# Substitutions in a minibinder against the SHP-2 SH2 domain

Our target is an SH2 domain of mouse tyrosine-protein phosphatase non-receptor type 11 (SHP-2).

Target sequence: WFHPNITGVEAENLLLTRGVDGSFLARPSKSNPGDFTLSVRRNGAVTHIKIQNTGDYYDLYGGEKFATLAELVQYYMEHHGQLKEKNGDVIELKYPL

Starting minibinder: SRMYREIHQLFKDAYREVKASPDSKAAAERIYRKYARRFRRILRKHGGRDLIALNLYETFLRVFRESGGSKKKILNGIQALIDRTEALLKD

Computed backbone of the complex, before any changes:
Amino acid sequence: WFHPNITGVEAENLLLTRGVDGSFLARPSKSNPGDFTLSVRRNGAVTHIKIQNTGDYYDLYGGEKFATLAELVQYYMEHHGQLKEKNGDVIELKYPL
Amino acid sequence: SRMYREIHQLFKDAYREVKASPDSKAAAERIYRKYARRFRRILRKHGGRDLIALNLYETFLRVFRESGGSKKKILNGIQALIDRTEALLKD
Repeated sequence: WFHPNITGVEAENLLLTRGVDGSFLARPSKSNPGDFTLSVRRNGAVTHIKIQNTGDYYDLYGGEKFATLAELVQYYMEHHGQLKEKNGDVIELKYPL
Repeated sequence: SRMYREIHQLFKDAYREVKASPDSKAAAERIYRKYARRFRRILRKHGGRDLIALNLYETFLRVFRESGGSKKKILNGIQALIDRTEALLKD
């Protein structure tokens, strides 16, 4: 699920051609070097979620804090309903791509 | 991408118009038709074969179709499209 060398456009193409709803990946942020982005396919569309790297921990700009990116991803795969859009819609991490 | 910038601007313009409009099915229908036509012009201008652009178009139409005319649901859906296209332009 970790893609060290893809852009947002490449991530969307991969999710739309090779993924299903619930497919996700993590990729580096180009606009914020050192940070990451979680790209998720849901309801036929793609959502991009910023992952904060403070140097001390990883989080989603709030919520649970993690020592590593892998622990963050594992947590949200195991705890459905903990990741939501602003409108309250649940984003599920089901299928690592 | 010039196409993704045009689509992003379309979503911002649609958001502003929905926000300024009455919370009614008639207003939602009018805005839907206006911006669907503009979106198709953008797709035609740029060849109409980009998978992401087509998915953005289908998602935009679905936002209105599934809203039941609700202004709040439409604004939430368009905001998600603004955020998505912003990520594409920056990353």

Every structure and binding outcome here is a computational prediction, and none has been measured.

## Step 1: D91S

We begin with the starting design as the reference, meaning the best design so far. D91S replaces the binder's terminal residue, a loop aspartate that forms a salt bridge with target R27.

The modelled interaction gets much weaker, and we keep the reference. The variant has no reliable placement on the target. Serine is short and neutral, so the likely cost is the lost charge pairing with R27.

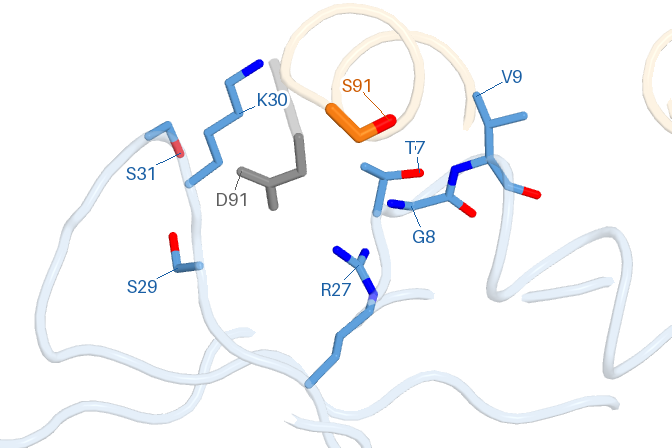
D91S laid onto the reference pose near target R27, K30 and S31, with the old side chain gray, the new one orange and target residues blue. The close-ups each come from a single predicted structure, whose polar contacts are dashed; the discussion ignores those that don't recur across predictions.

## Step 2: N55R+R84S+K90P

On binder helix 3, N55 rests against target L16 and hydrogen-bonds to the backbone of target G44. On helix 4, R84 lies against target V46 and E12, forming a salt bridge with the latter, while K90 grazes target K30 and S31.

Together, these substitutions greatly weaken the modelled interaction and are dropped. No dependable pose emerges. Crowding at 55, lost charge at 84 and a proline disturbing the helix end are all plausible, but we cannot separate them.

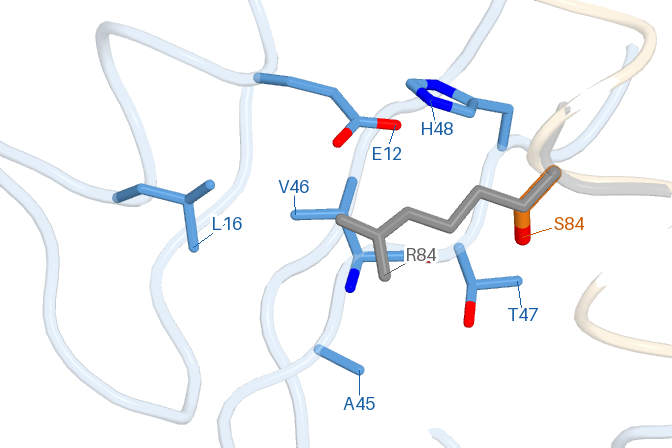
R84S laid onto the reference pose near target E12, V46 and H48.

## Step 3: R84F

Now take binder R84 alone, exchanging the partner of target E12 and V46 for phenylalanine.

The modelled interaction is far weaker, so arginine stays. The binder's position becomes uncertain. An aromatic ring could in principle cover a valine, but it offers a glutamate no positive charge, which probably matters here.

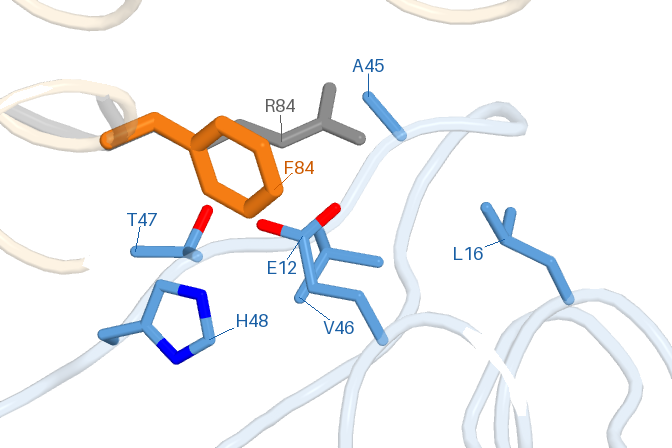
R84F superimposed on the reference pose beside target E12 and V46.

## Step 4: R84H

At the same binder position, facing target E12 and V46, we try histidine.

Again we see a large weakening of the modelled interaction, and the reference holds. There is no trustworthy pose to inspect. Histidine is polar, but shorter than arginine and mostly neutral at physiological pH, so it is presumably a poor replacement in the salt bridge.

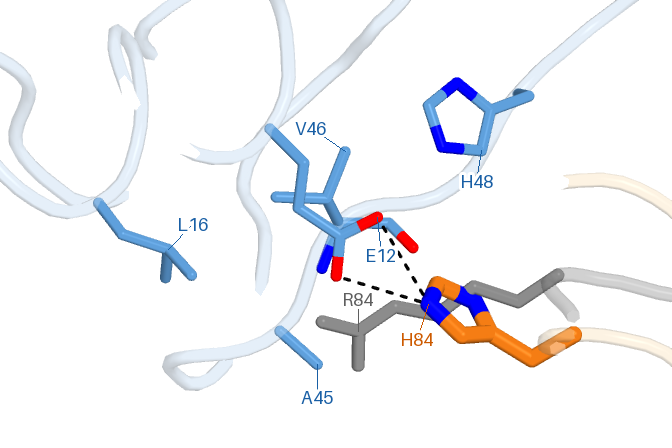
R84H with target E12, V46 and H48.

## Step 5: N55S+L56M+R62Q

These substitutions all sit on binder helix 3. N55 contacts target L16 and the G44 backbone, L56 has no consistent partner, and R62 hydrogen-bonds to the backbone of target N43.

The modelled interaction weakens sharply, and we discard the set. The complex is no longer predicted with confidence. Shorter side chains at 55 and 62 may fail to reach the target's N43–G44 loop, though no single substitution can be blamed.

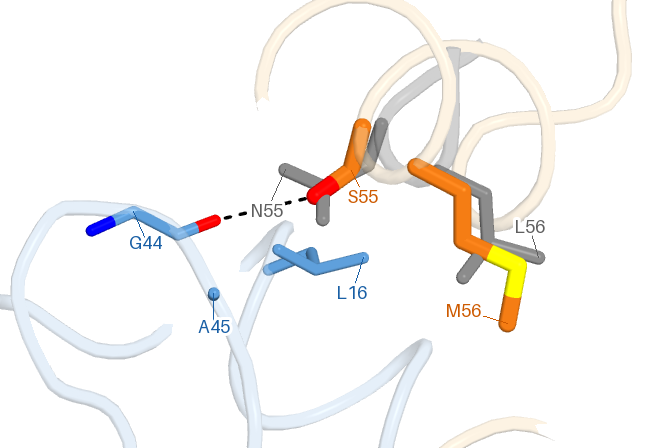
N55S and L56M near target L16, G44 and A45.

## Step 6: E58R

Binder E58 also lies on helix 3 and makes no persistent contact with the target. Arginine reverses its charge.

This time the modelled interaction gets stronger, and E58R enters the reference. Yet R58 has no stable target partner either, so the contacts do not explain the gain. Longer-range electrostatics or an effect within the binder is possible.

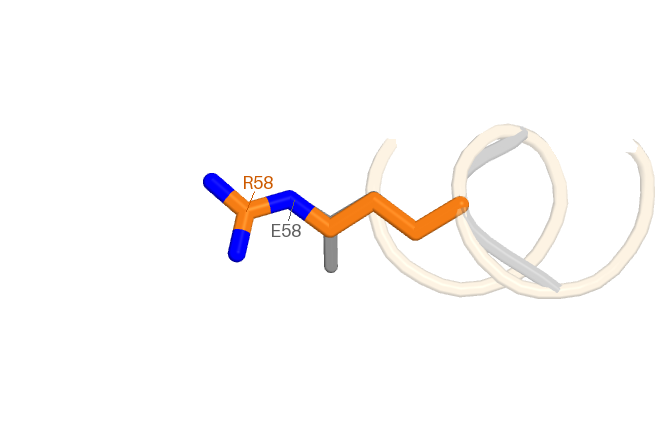
E58R, with no target residue near enough to draw.

## Step 7: R62H+A80H+R84K

Binder R62 bonds to the target's N43 backbone, A80 on helix 4 brushes target E85, and R84 engages target E12 and V46.

We get a much weaker modelled interaction and carry none of these forward. The variant finds no convincing pose. Lysine preserves the charge at 84, so it is tempting to conclude that arginine's shape is essential. But a lost hydrogen bond at 62 or added bulk at 80 could equally be responsible.

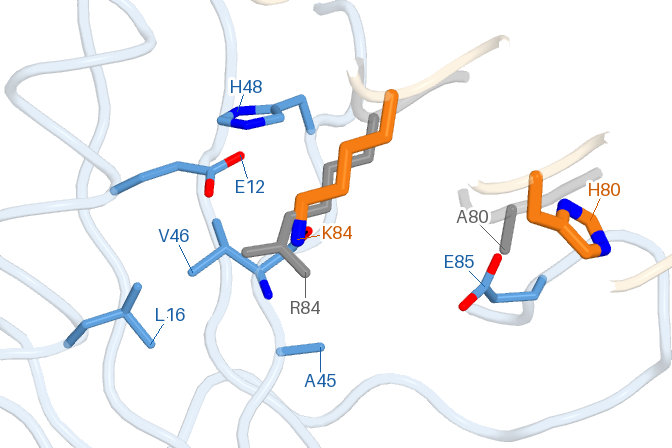
R84K and A80H near target E12, V46 and E85.

## Step 8: E17D+N76D+K90D

Binder E17, on helix 1, has no regular target contact. On helix 4, N76 sits against target N87, and K90 lightly touches target K30 and S31.

The combination strengthens the modelled interaction and becomes the reference, with E58R retained. D17 still has no partner, D76 stays against N87, and D90 just grazes S31. Next door, binder D91 gives up hydrogen bonds to the K30 backbone and to S31, and gains one to the backbone of target G8.

Added negative charge may suit a target surface carrying R27, K30 and K86. That is an inference, however, and the credit belongs to the set as a whole.

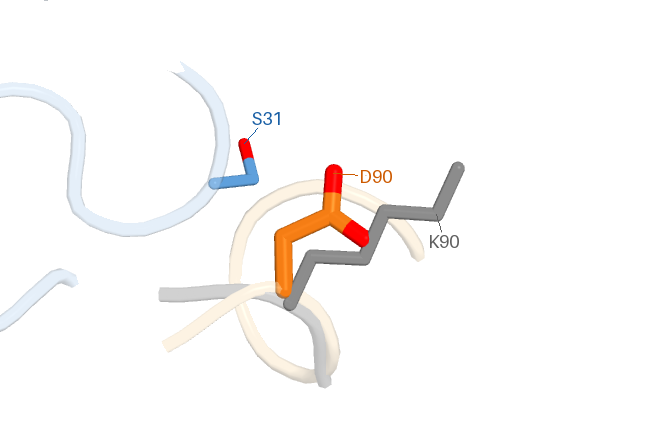
K90D beside target S31.

## Step 9: L43I

Binder L43 belongs to helix 2 and has no sustained contact with the target. Isoleucine moves the side chain's branch closer to the backbone.

The modelled interaction is essentially unchanged, so we keep leucine. I43 makes no consistent contact either, and a similar hydrophobic residue here probably leaves the binding face as it was.

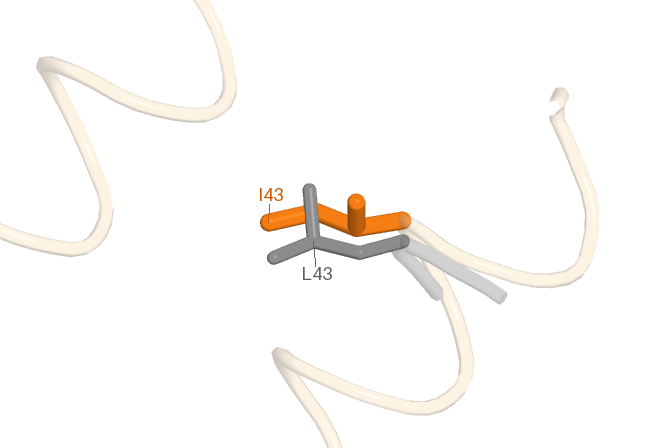
L43I, with no target residue within drawing range.

## Step 10: Y4F

In the reference, Y4 on binder helix 1 leans against target V9. Phenylalanine removes its hydroxyl group.

There is little change in the modelled interaction, and Y4 remains. F4 only skims V9. Since loosening this contact costs so little, it appears to be peripheral.

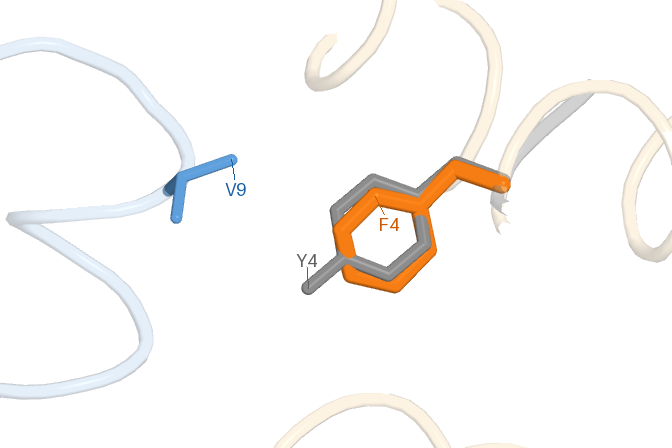
Y4F next to target V9.

## Step 11: R84H

We return to histidine at binder position 84, now in the updated reference, where arginine pairs with target E12 and lies against V46.

The modelled interaction becomes far weaker, and the substitution is set aside. Here we do have a pose to read. H84 hydrogen-bonds to E12 and rests on target H48. The backbone of binder A87 gains a hydrogen bond to target R27, and binder D90 touches and hydrogen-bonds to target S29.

Meanwhile, binder N55 loses target L16 and G44, and binder R62 loses its bond to target N43. The binder seems to shift toward its helix 4 contacts at the expense of helix 3. New hydrogen bonds, you will notice, need not make up for what is lost.

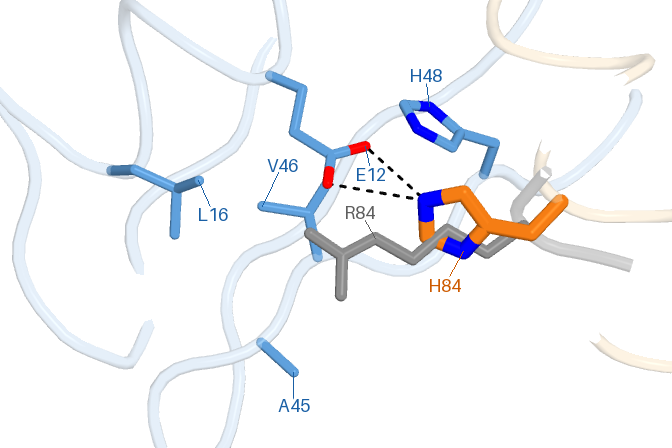
R84H in the updated design, with target E12, V46 and H48.

## Step 12: L51Y+R84F+L88P

Binder L51, on helix 3, contacts target L16. On helix 4, R84 meets target E12 and V46, and L88 covers target G8, V9 and E12.

A much weaker modelled interaction leaves the reference in place. No reliable pose is found. R84F was damaging alone in step 3 and may be sufficient here. Proline could also distort helix 4, and tyrosine could crowd L16, but neither is tested separately.

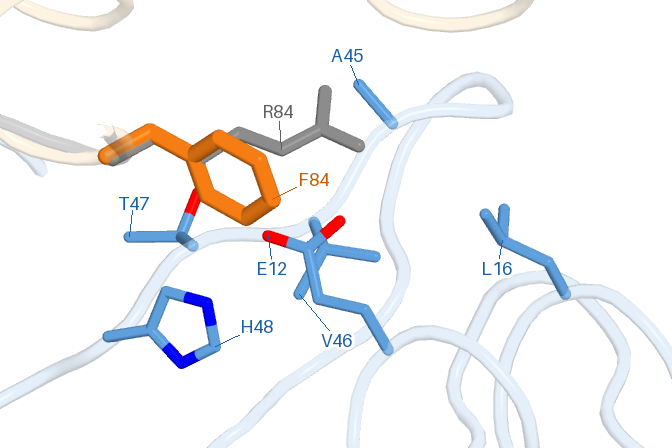
R84F laid onto the reference pose near target E12, L16 and V46.

## Step 13: E66D

Binder E66, on helix 3, makes only glancing contact with target N43. Aspartate keeps the charge on a shorter side chain.

The modelled interaction stays about level, and we retain E66. D66 has no lasting target contact, and binder R62 stops packing against N43. These edge contacts apparently contribute little.

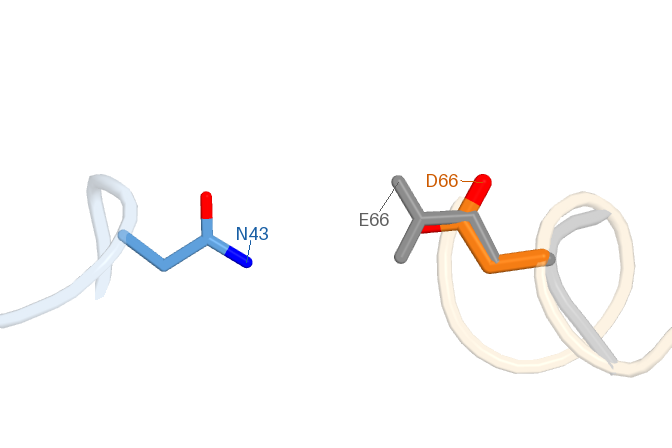
E66D near target N43.

## Step 14: R5M

Binder R5, on helix 1, has no regular partner on the target. Methionine keeps a long side chain but removes the charge.

This makes no appreciable difference to the modelled interaction and is not adopted. M5 likewise stays out of the interface, which probably explains the tolerance.

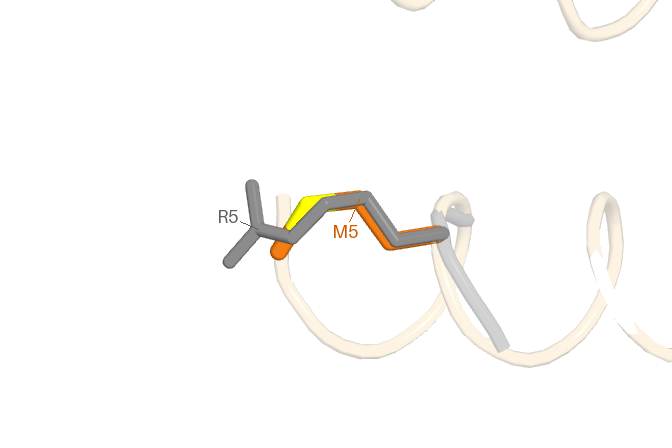
R5M, with no target residue close enough to show.

## Step 15: I52R+D83G+D91N

Binder I52, on helix 3, nestles against target V9, E12 and N13. D83, on helix 4, forms a salt bridge with target K86. D91 pairs with target R27 and hydrogen-bonds to the G8 backbone.

The modelled interaction gets far weaker, so all three are dropped. The binder cannot be placed with any assurance. The set removes the charges facing K86 and R27 and puts a long, charged residue into a packing site. Neutralizing 91 echoes step 1, but its share of the loss is unknown.

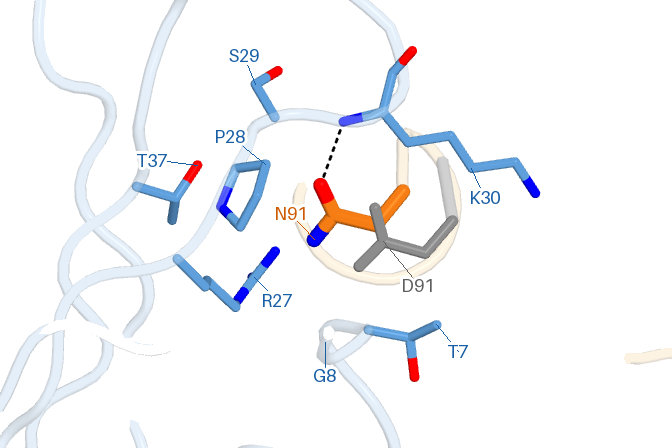
D91N superimposed on the reference pose near target G8, R27 and K30.

## Step 16: L51I

Here binder L51, which lies against target L16, changes alone to its isomer isoleucine.

The modelled interaction holds roughly steady, and the reference keeps leucine. I51 still contacts L16, suggesting that this hydrophobic patch accepts either branching pattern.

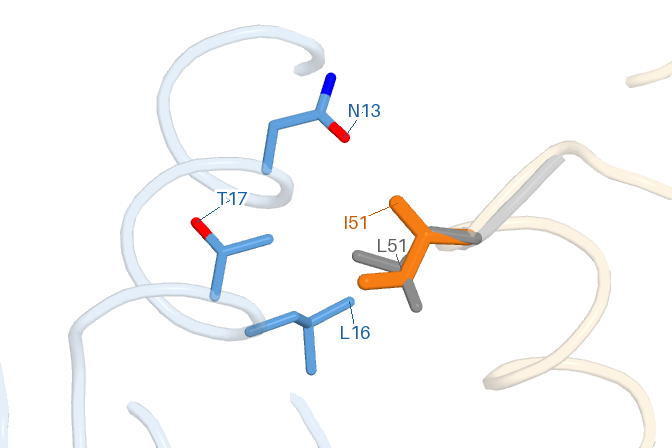
L51I with target N13, L16 and T17.

## Step 17: D90E

Binder D90, at the end of helix 4, just reaches target S31. Glutamate extends it by a methylene group.

We see much the same modelled interaction and stay with aspartate. E90 settles more fully against S31, but this extra contact seems to add little. Either acidic residue appears to fit.

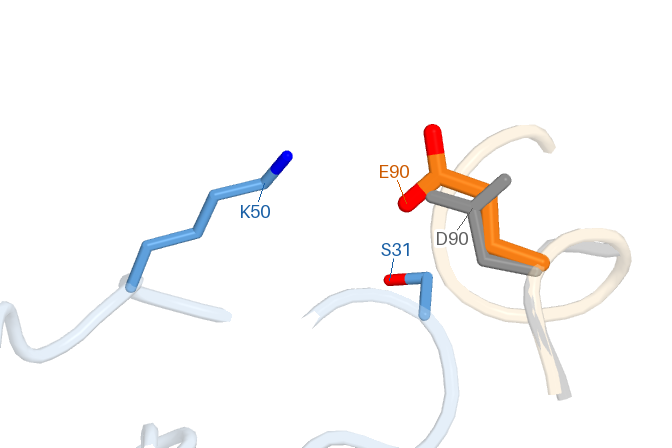
D90E near target S31 and K50.

## Step 18: R84Y

Tyrosine now replaces binder R84, the salt-bridge partner of target E12 and neighbour of target V46.

The modelled interaction is greatly weakened, and arginine stays. No credible pose results. Tyrosine can donate a hydrogen bond, but like phenylalanine and histidine, it probably cannot supply arginine's combination of positive charge and flexible reach.

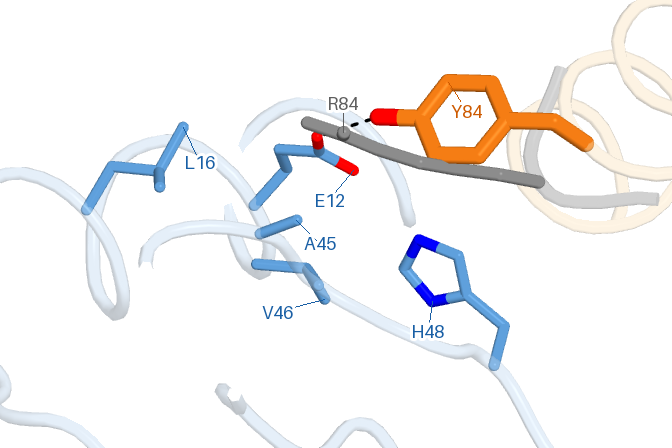
R84Y beside target E12, V46 and H48.

## What this target wants from a binder

The best design overall comes from step 8 and carries E17D+E58R+N76D+K90D. Its interface is confidently predicted, and its modelled interaction is stronger than that of the starting design.

Final minibinder: SRMYREIHQLFKDAYRDVKASPDSKAAAERIYRKYARRFRRILRKHGGRDLIALNLYRTFLRVFRESGGSKKKILDGIQALIDRTEALLDD

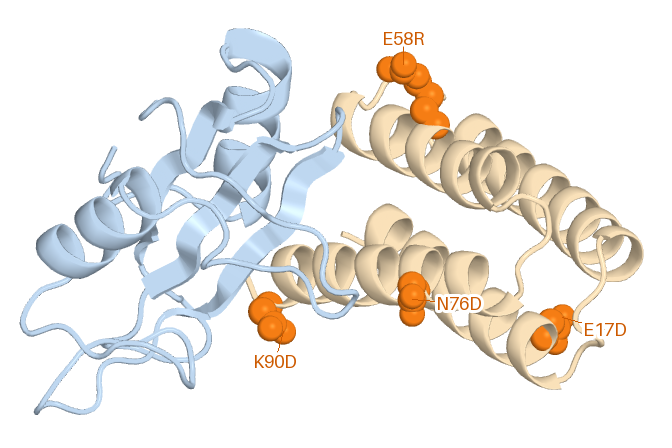
The whole final complex, with the target pale blue, the binder pale orange and side chains that differ from the start as orange spheres.

The predictions most clearly favor two charged binder residues: arginine at 84, facing target E12 and V46, and aspartate at 91, facing target R27. Replacing R84 with phenylalanine, histidine or tyrosine, or D91 with serine, is enough to weaken the modelled interaction greatly.

Around them, the predicted interface uses aliphatic side chains: binder I52 and L88 against the target helix bearing V9 and E12, A87 against target H48, and leucine or isoleucine at 51 against target L16. Polar residues complete it, with binder N55 and R62 bonding to the target's G44 and N43 backbone, and D83 pairing with target K86. Apart from 51, these positions are changed only in combinations or not at all, so their individual requirements are less certain.

The predictions also favor arginine at binder position 58, for reasons the contacts do not reveal, and aspartates at 17, 76 and 90 as a group. Modest changes at 4, 5, 43 and 66 are tolerated without benefit. What they disfavor is giving up the central charge pairs or changing several of the main contact residues at once. Both gains in this series leave those anchors in place and adjust the residues around them.